Student: What is the target, and where is its site?

Tutor: It is apx1049, a de novo designed apixaban-binding protein. The site spans strands, loops and part of a helix, mixing nonpolar side chains with exposed backbone.

Student: The target sequence is: SGGSSARIAKAKKLIYKLEKLWNARDNDGILKLFKDDAVFNLNGVPYKGKEAIKKVLESAPKAKYKITKIDIKIVGNEIIVNVDVLATGPSGFTLKVKSTITFDEDMKITSYEVNLEGS

The starting 79-residue minibinder is: MSEEERELLEEFLRYVRETLAAMRREVEAHLASPPPGSDAALERVARFLFGSFGRMDARHAEYRRRLAAIRRRHGLPPA

Co-folded model of the target and the binder:
Amino acid sequence: SGGSSARIAKAKKLIYKLEKLWNARDNDGILKLFKDDAVFNLNGVPYKGKEAIKKVLESAPKAKYKITKIDIKIVGNEIIVNVDVLATGPSGFTLKVKSTITFDEDMKITSYEVNLEGS
Amino acid sequence: MSEEERELLEEFLRYVRETLAAMRREVEAHLASPPPGSDAALERVARFLFGSFGRMDARHAEYRRRLAAIRRRHGLPPA
Repeated sequence: SGGSSARIAKAKKLIYKLEKLWNARDNDGILKLFKDDAVFNLNGVPYKGKEAIKKVLESAPKAKYKITKIDIKIVGNEIIVNVDVLATGPSGFTLKVKSTITFDEDMKITSYEVNLEGS
Repeated sequence: MSEEERELLEEFLRYVRETLAAMRREVEAHLASPPPGSDAALERVARFLFGSFGRMDARHAEYRRRLAAIRRRHGLPPA
């Protein structure tokens, strides 16, 4: 295992990889980062397991995503990353998105929360 | 204020009013719909939330088209 510094560096690298994968609409690439029993949460609604998560990813709109803030915390054996993202549609319509992503000891995603602006 | 400035401002206000009215109608329609079975209900919620972004982008695109039309009438380049 690497020390805390190495795991933080890897978490940051994975967050930028996620940005690239979302922008490329590479849902299979995104899913590979998840544990089999991970939970994706969209505005409080949980989608458990890769089968359910895949369907949610397939419903995502056309948008370009840009990370504007990353905050990384170590909590026990997990790493919790809070990410601020701008989602911009083809017409230039822009929405602020807040995400919280949890990585386990093996640097797999166990929880991925997304909160869209609005309700 | 010039005629061009007035027309651009009026179009912005129309865009805001139409967007807010559409959002209200869409939420009300979603809440009035009976939910399907459990797995389908979760998928419908995701489609509604993500679909809302796409509908707002489409309304924004129409607004930009209307602004471009106003600017053309006044001999200006598109925005």

How do they meet?

Tutor: Through the binder's second helix. Its Leu42 and Ala46 lie against target Tyr47, Phe50 and Phe53 cover mostly nonpolar patches, and Asp57 and His60 hydrogen-bond to target Ser91. All structures and binding effects here are computed predictions, not experimental measurements.

Student: What does Leu49Pro + Met56Ile + Asp57His do to the binder?

Tutor: Computed binding goes down sharply, and no reliable pose emerges. Leu49 lay against target Leu42 and Asn43, Met56 against Phe93, and Asp57 bonded to Ser91. Proline may disrupt the helix and histidine may miss those bonds, but the effects cannot be separated.

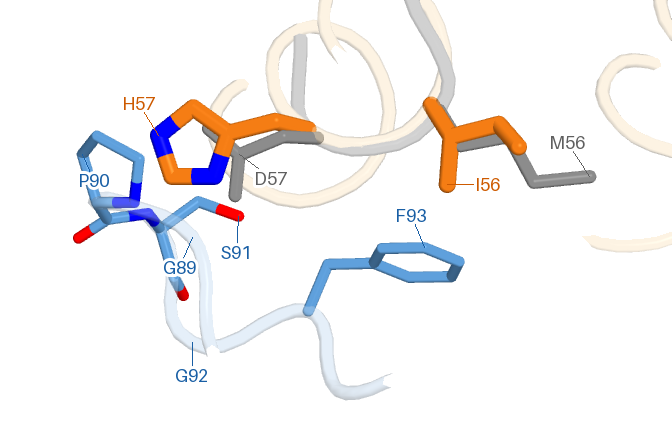
Asp57His and Met56Ile laid onto the earlier pose near target Ser91 and Phe93, with old side chains gray, new ones orange and target residues blue. Dashes in these pictures mark polar contacts in a single prediction; the text goes by what most predictions agree on, which may be fewer bonds.

Student: And Phe53Tyr?

Tutor: It is inferior by the score, with an uncertain pose. Phe53 sits among target Pro61, Ala63, Ala87, Phe93 and Leu95. An added hydroxyl may lack room or a hydrogen-bond partner there.

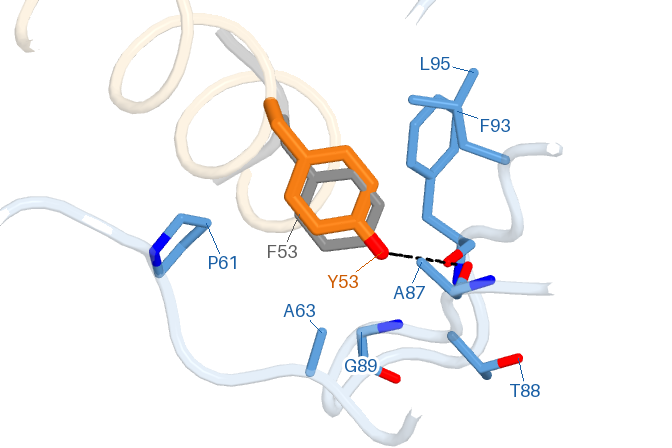
Phe53Tyr with target Pro61, Ala63, Phe93 and Leu95.

Student: How does Arg64Glu fare?

Tutor: It brings a predicted loss and no dependable pose. Arg64 only grazes target Ser91, so the contacts don't explain this. Negative charge may be unwelcome at this end of the helix.

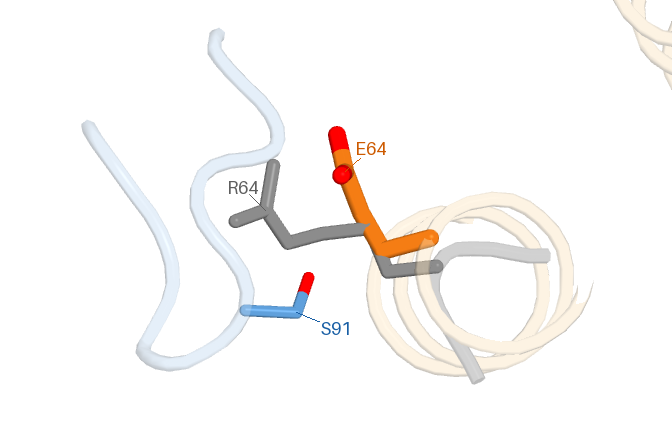
Arg64Glu beside target Ser91.

Student: What about His60Glu?

Tutor: The calculation strongly disfavors it and cannot place the binder reliably. His60 hydrogen-bonds to the side chain and backbone of target Ser91 and rests against Gly92 and Phe93. Glutamate has no ring and normally cannot donate a hydrogen bond, which may explain the drop.

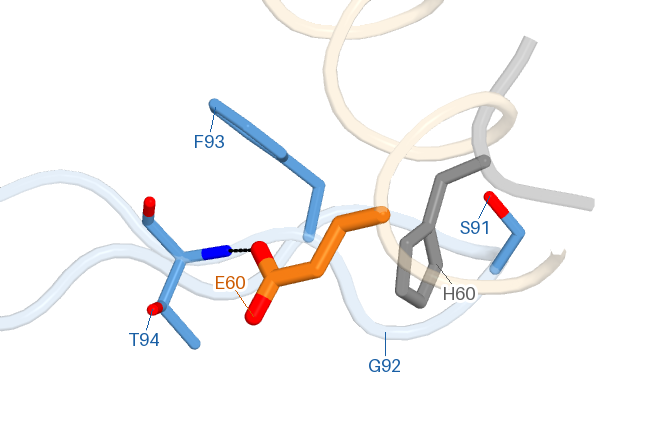
His60Glu with target Ser91, Gly92 and Phe93.

Student: Suppose we make Leu49Ala + Phe50Met + Asp57Glu?

Tutor: That is a large predicted loss, without a settled pose. Alanine shortens the reach toward target Leu42, methionine removes the ring beside Val56 and Pro61, and glutamate may overshoot Ser91. Any of these could contribute.

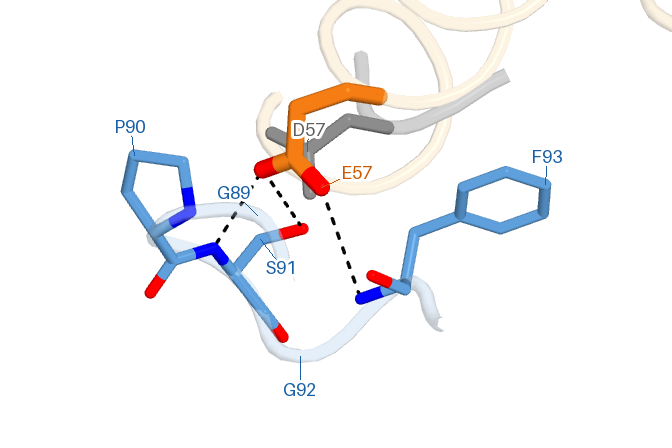
Asp57Glu near target Gly89, Ser91 and Phe93.

Student: And Phe50Tyr + Phe53Val + Arg64Asp?

Tutor: Computed binding falls a long way, and the placement is unclear. Valine probably cannot span target Pro61 to Leu95 as Phe53 does. However, position 50 also gains a hydroxyl and position 64 turns acidic, so no single mutation takes the blame.

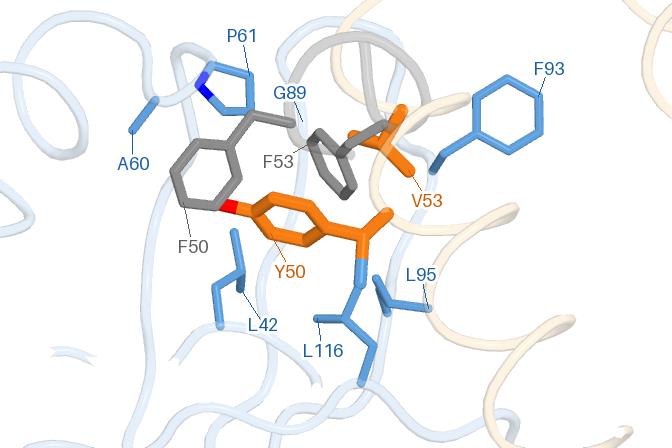
Phe53Val and Phe50Tyr with target Leu42, Pro61, Phe93 and Leu95.

Student: What comes of Glu43Gln + Phe53Tyr + Asp57Trp?

Tutor: The design is far inferior by the score, with no trustworthy pose. Glutamine cannot keep Glu43's salt bridge to target Lys55, and tryptophan puts bulk where a small carboxylate met Ser91. Those changes may compound the cost Phe53Tyr shows alone.

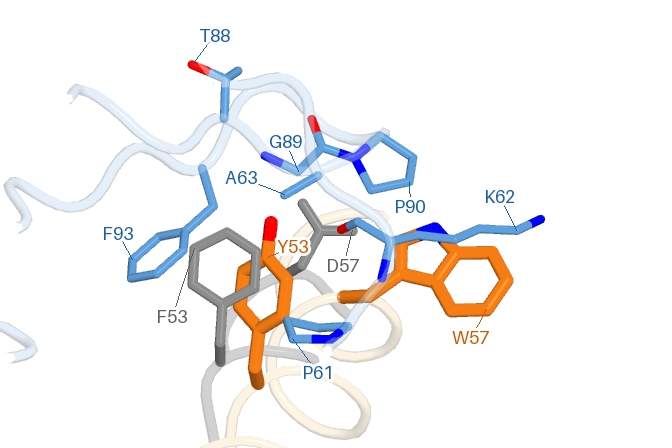
Asp57Trp and Phe53Tyr laid onto the earlier pose near target Pro61, Gly89 and Phe93.

Student: How about Phe50Trp + Met56Phe + Asp57Ser?

Tutor: It is heavily disfavored by the calculation, and its pose is unresolved. Larger rings could crowd the patch around target Val56 and the contact with Phe93, while serine lacks the carboxylate that engaged Ser91. Their separate costs are unknown.

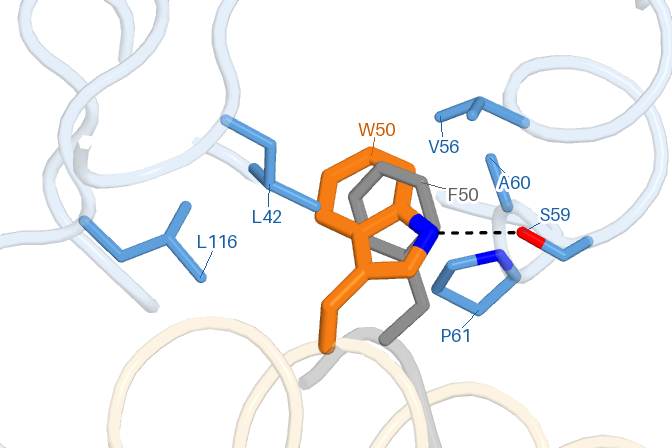
Phe50Trp among target Leu42, Val56, Pro61 and Leu116.

Student: What happens with Leu49Phe + Phe53Tyr + Ala61Asp?

Tutor: Computed binding goes down steeply, again without a reliable pose. Besides the hydroxyl at 53, this puts a ring near target Asn43 and an acid where binder Ala61 just brushed Ser91. Either may add to the loss.

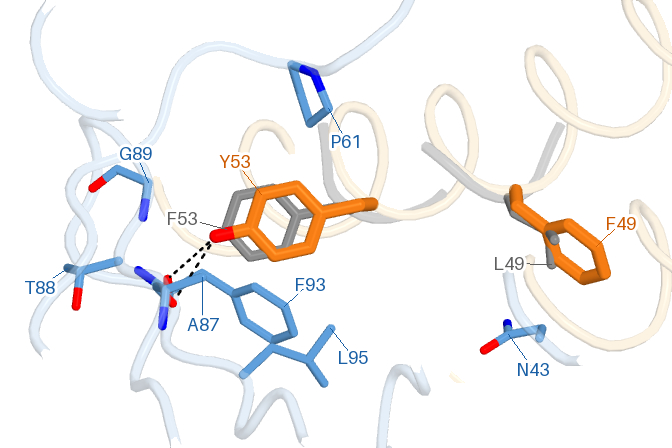
Phe53Tyr and Leu49Phe with target Asn43, Pro61 and Phe93.

Student: And Ala46Pro?

Tutor: Computed binding is about unchanged. Proline still touches target Tyr47, but loses alanine's backbone hydrogen bond to it and the contact with Val56. The Glu43 salt bridge to target Lys55 and Phe53's contact with Thr88 also go, while binder Val45 meets target Val45. The lost contacts seem dispensable or compensated. The starting design remains the current lead.

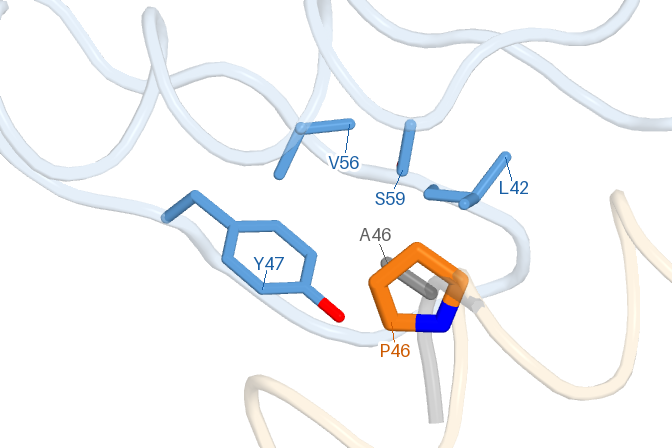
Ala46Pro near target Tyr47 and Val56.

Student: What about Leu49Val + Phe50Tyr + Arg64Val?

Tutor: It is roughly level by the score, and is not kept. Val49 retains target Leu42 but loses Asn43, Tyr50 keeps phenylalanine's partners, and Val64 still skims Ser91, though His60 no longer packs against that serine. So tyrosine can fit at 50, and arginine is not essential at 64, at least in this combination.

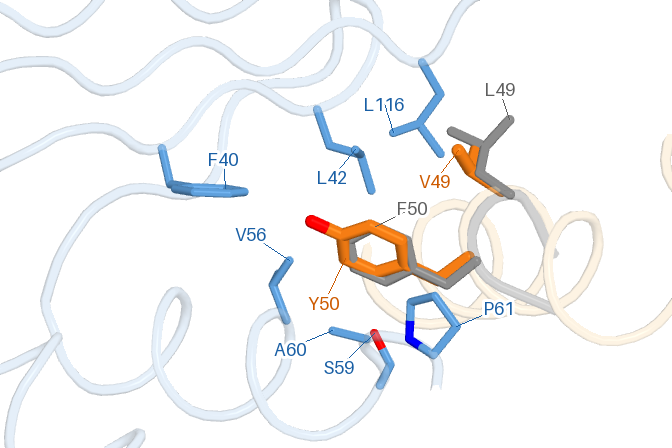
Phe50Tyr and Leu49Val with target Leu42, Val56, Pro61 and Leu116.

Student: How does Phe53Glu do?

Tutor: The predicted loss is large, and the binder has no clear placement. Burying a carboxylate among target Pro61, Phe93 and Leu95 would strip away its water with little in return. That fits tyrosine's milder loss: this position seems to need a nonpolar group.

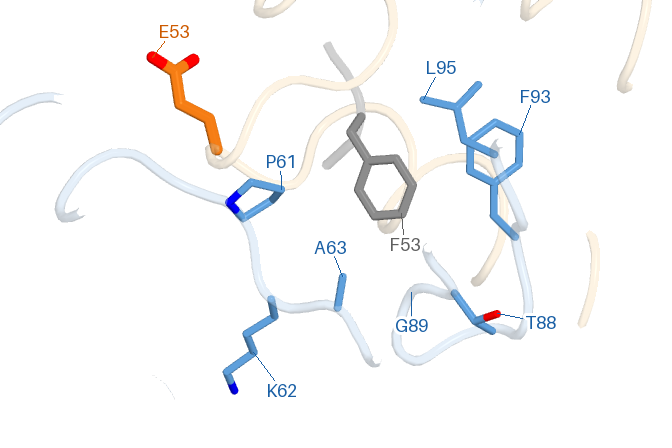
Phe53Glu laid onto the earlier pose near target Pro61, Phe93 and Leu95.

Student: And Leu31Lys?

Tutor: Computed binding goes up greatly, making this the current lead. Position 31, in the first helix, has no consistent target contact before or after. Elsewhere, binder Val27 reaches target Glu117 and binder Val45 meets target Val45. Asp57 gains a hydrogen bond to the Gly92 backbone, while it and His60 each give up a bond to Ser91. The contacts don't readily explain the gain; lysine may help the helices settle differently.

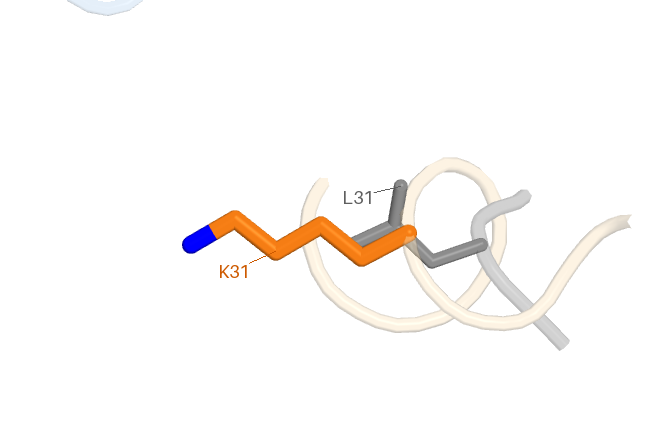
Leu31Lys, with the old binder laid onto the new pose and no target residue close enough to draw.

Student: What does Ala46Met + Arg47Lys + His74Gln do on that background?

Tutor: It is far superior by the score and becomes the current lead. Met46 keeps the backbone bond to target Tyr47 and the packing on Tyr47 and Val56, and extends to Ser59. Arg47 only brushed Ser59, and neither Lys47 nor Gln74 holds a contact. In the first helix, Phe12 and Val16 now meet target Phe93, and Leu20 takes over from Val27 at Glu117. Packing by binder Glu43 and Val45 is lost. Methionine's reach is a plausible cause, but no design isolates it.

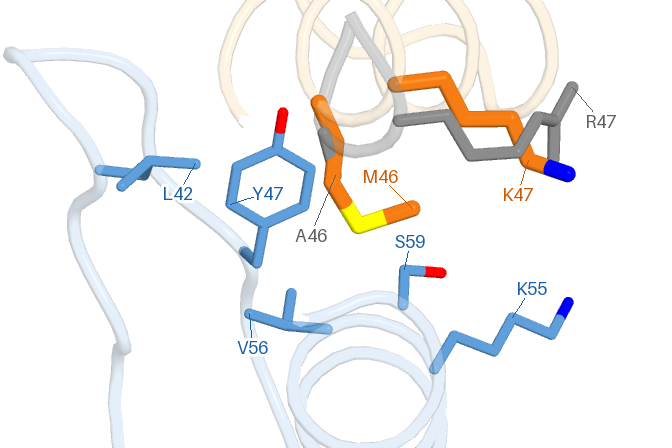
Ala46Met and Arg47Lys near target Tyr47, Val56 and Ser59.

Student: What about Leu20Phe?

Tutor: There is no clear predicted gain or loss, so Leu20 stays. The ring keeps target Glu117 and adds Leu95, showing that an extra contact need not improve computed binding.

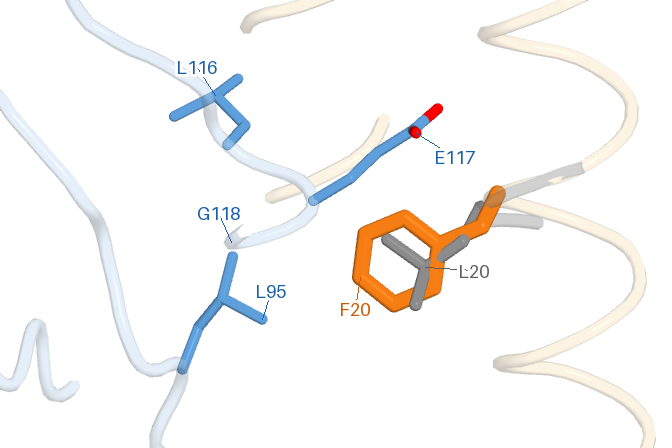
Leu20Phe with target Leu95 and Glu117.

Student: And Phe50Leu?

Tutor: The calculation rates it about equal, and the current lead stands. Leucine keeps target Leu42, Ser59 and Pro61 but loses Val56, Ala60 and Leu116. Binder Phe53 picks up Thr88, while Leu49 lets go of Asn43. An aromatic ring seems optional at 50 on this background.

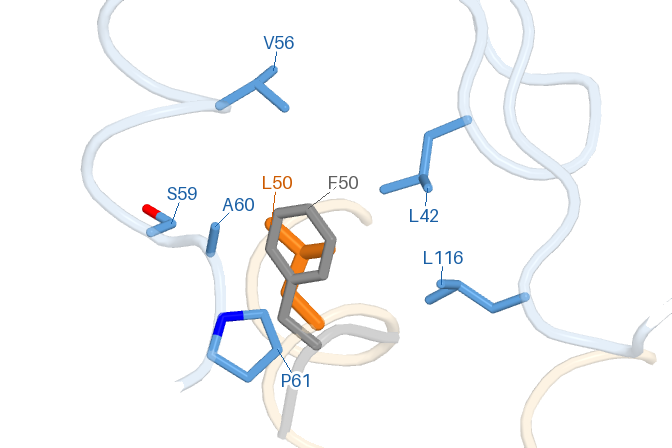
Phe50Leu among target Leu42, Val56, Ser59 and Pro61.

Student: Which design is best overall?

Tutor: The one carrying Leu31Lys + Ala46Met + Arg47Lys + His74Gln, a large predicted gain over the start, with a confidently modelled interface. In this complex, binder Lys31 does touch target Gly44, Met23 meets Leu116, and Val27 and His30 meet Val45.

Its sequence is: MSEEERELLEEFLRYVRETLAAMRREVEAHKASPPPGSDAALERVMKFLFGSFGRMDARHAEYRRRLAAIRRRQGLPPA

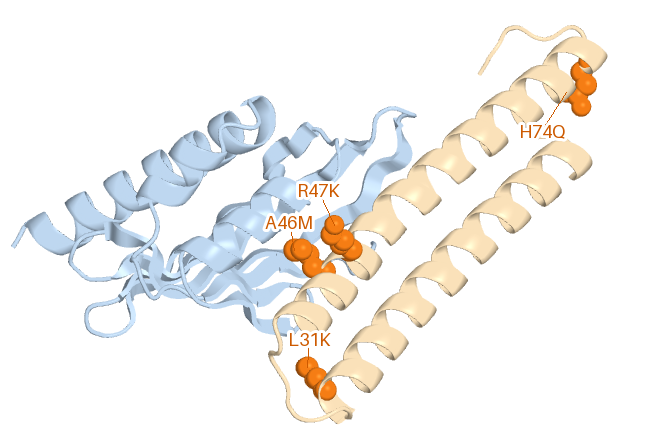
The final complex, with the target pale blue, the binder pale orange and side chains that differ from the start as orange spheres.

Student: So what does this target want from a binder?

Tutor: The predictions favor phenylalanine at binder position 53, against target Pro61, Phe93 and Leu95, and histidine at 60, bonding to the Ser91 loop. They also favor keeping Asp57 beside that loop, although it was only replaced in combinations. Position 50 suits a sizeable, mostly nonpolar side chain, with tyrosine and leucine tolerated. Binder Leu42 and Met46 cover target Tyr47, while Lys31 and first-helix packing on target Phe93 accompany the best computed binding. The predictions argue against polar groups at 53 and glutamate at 60 or 64.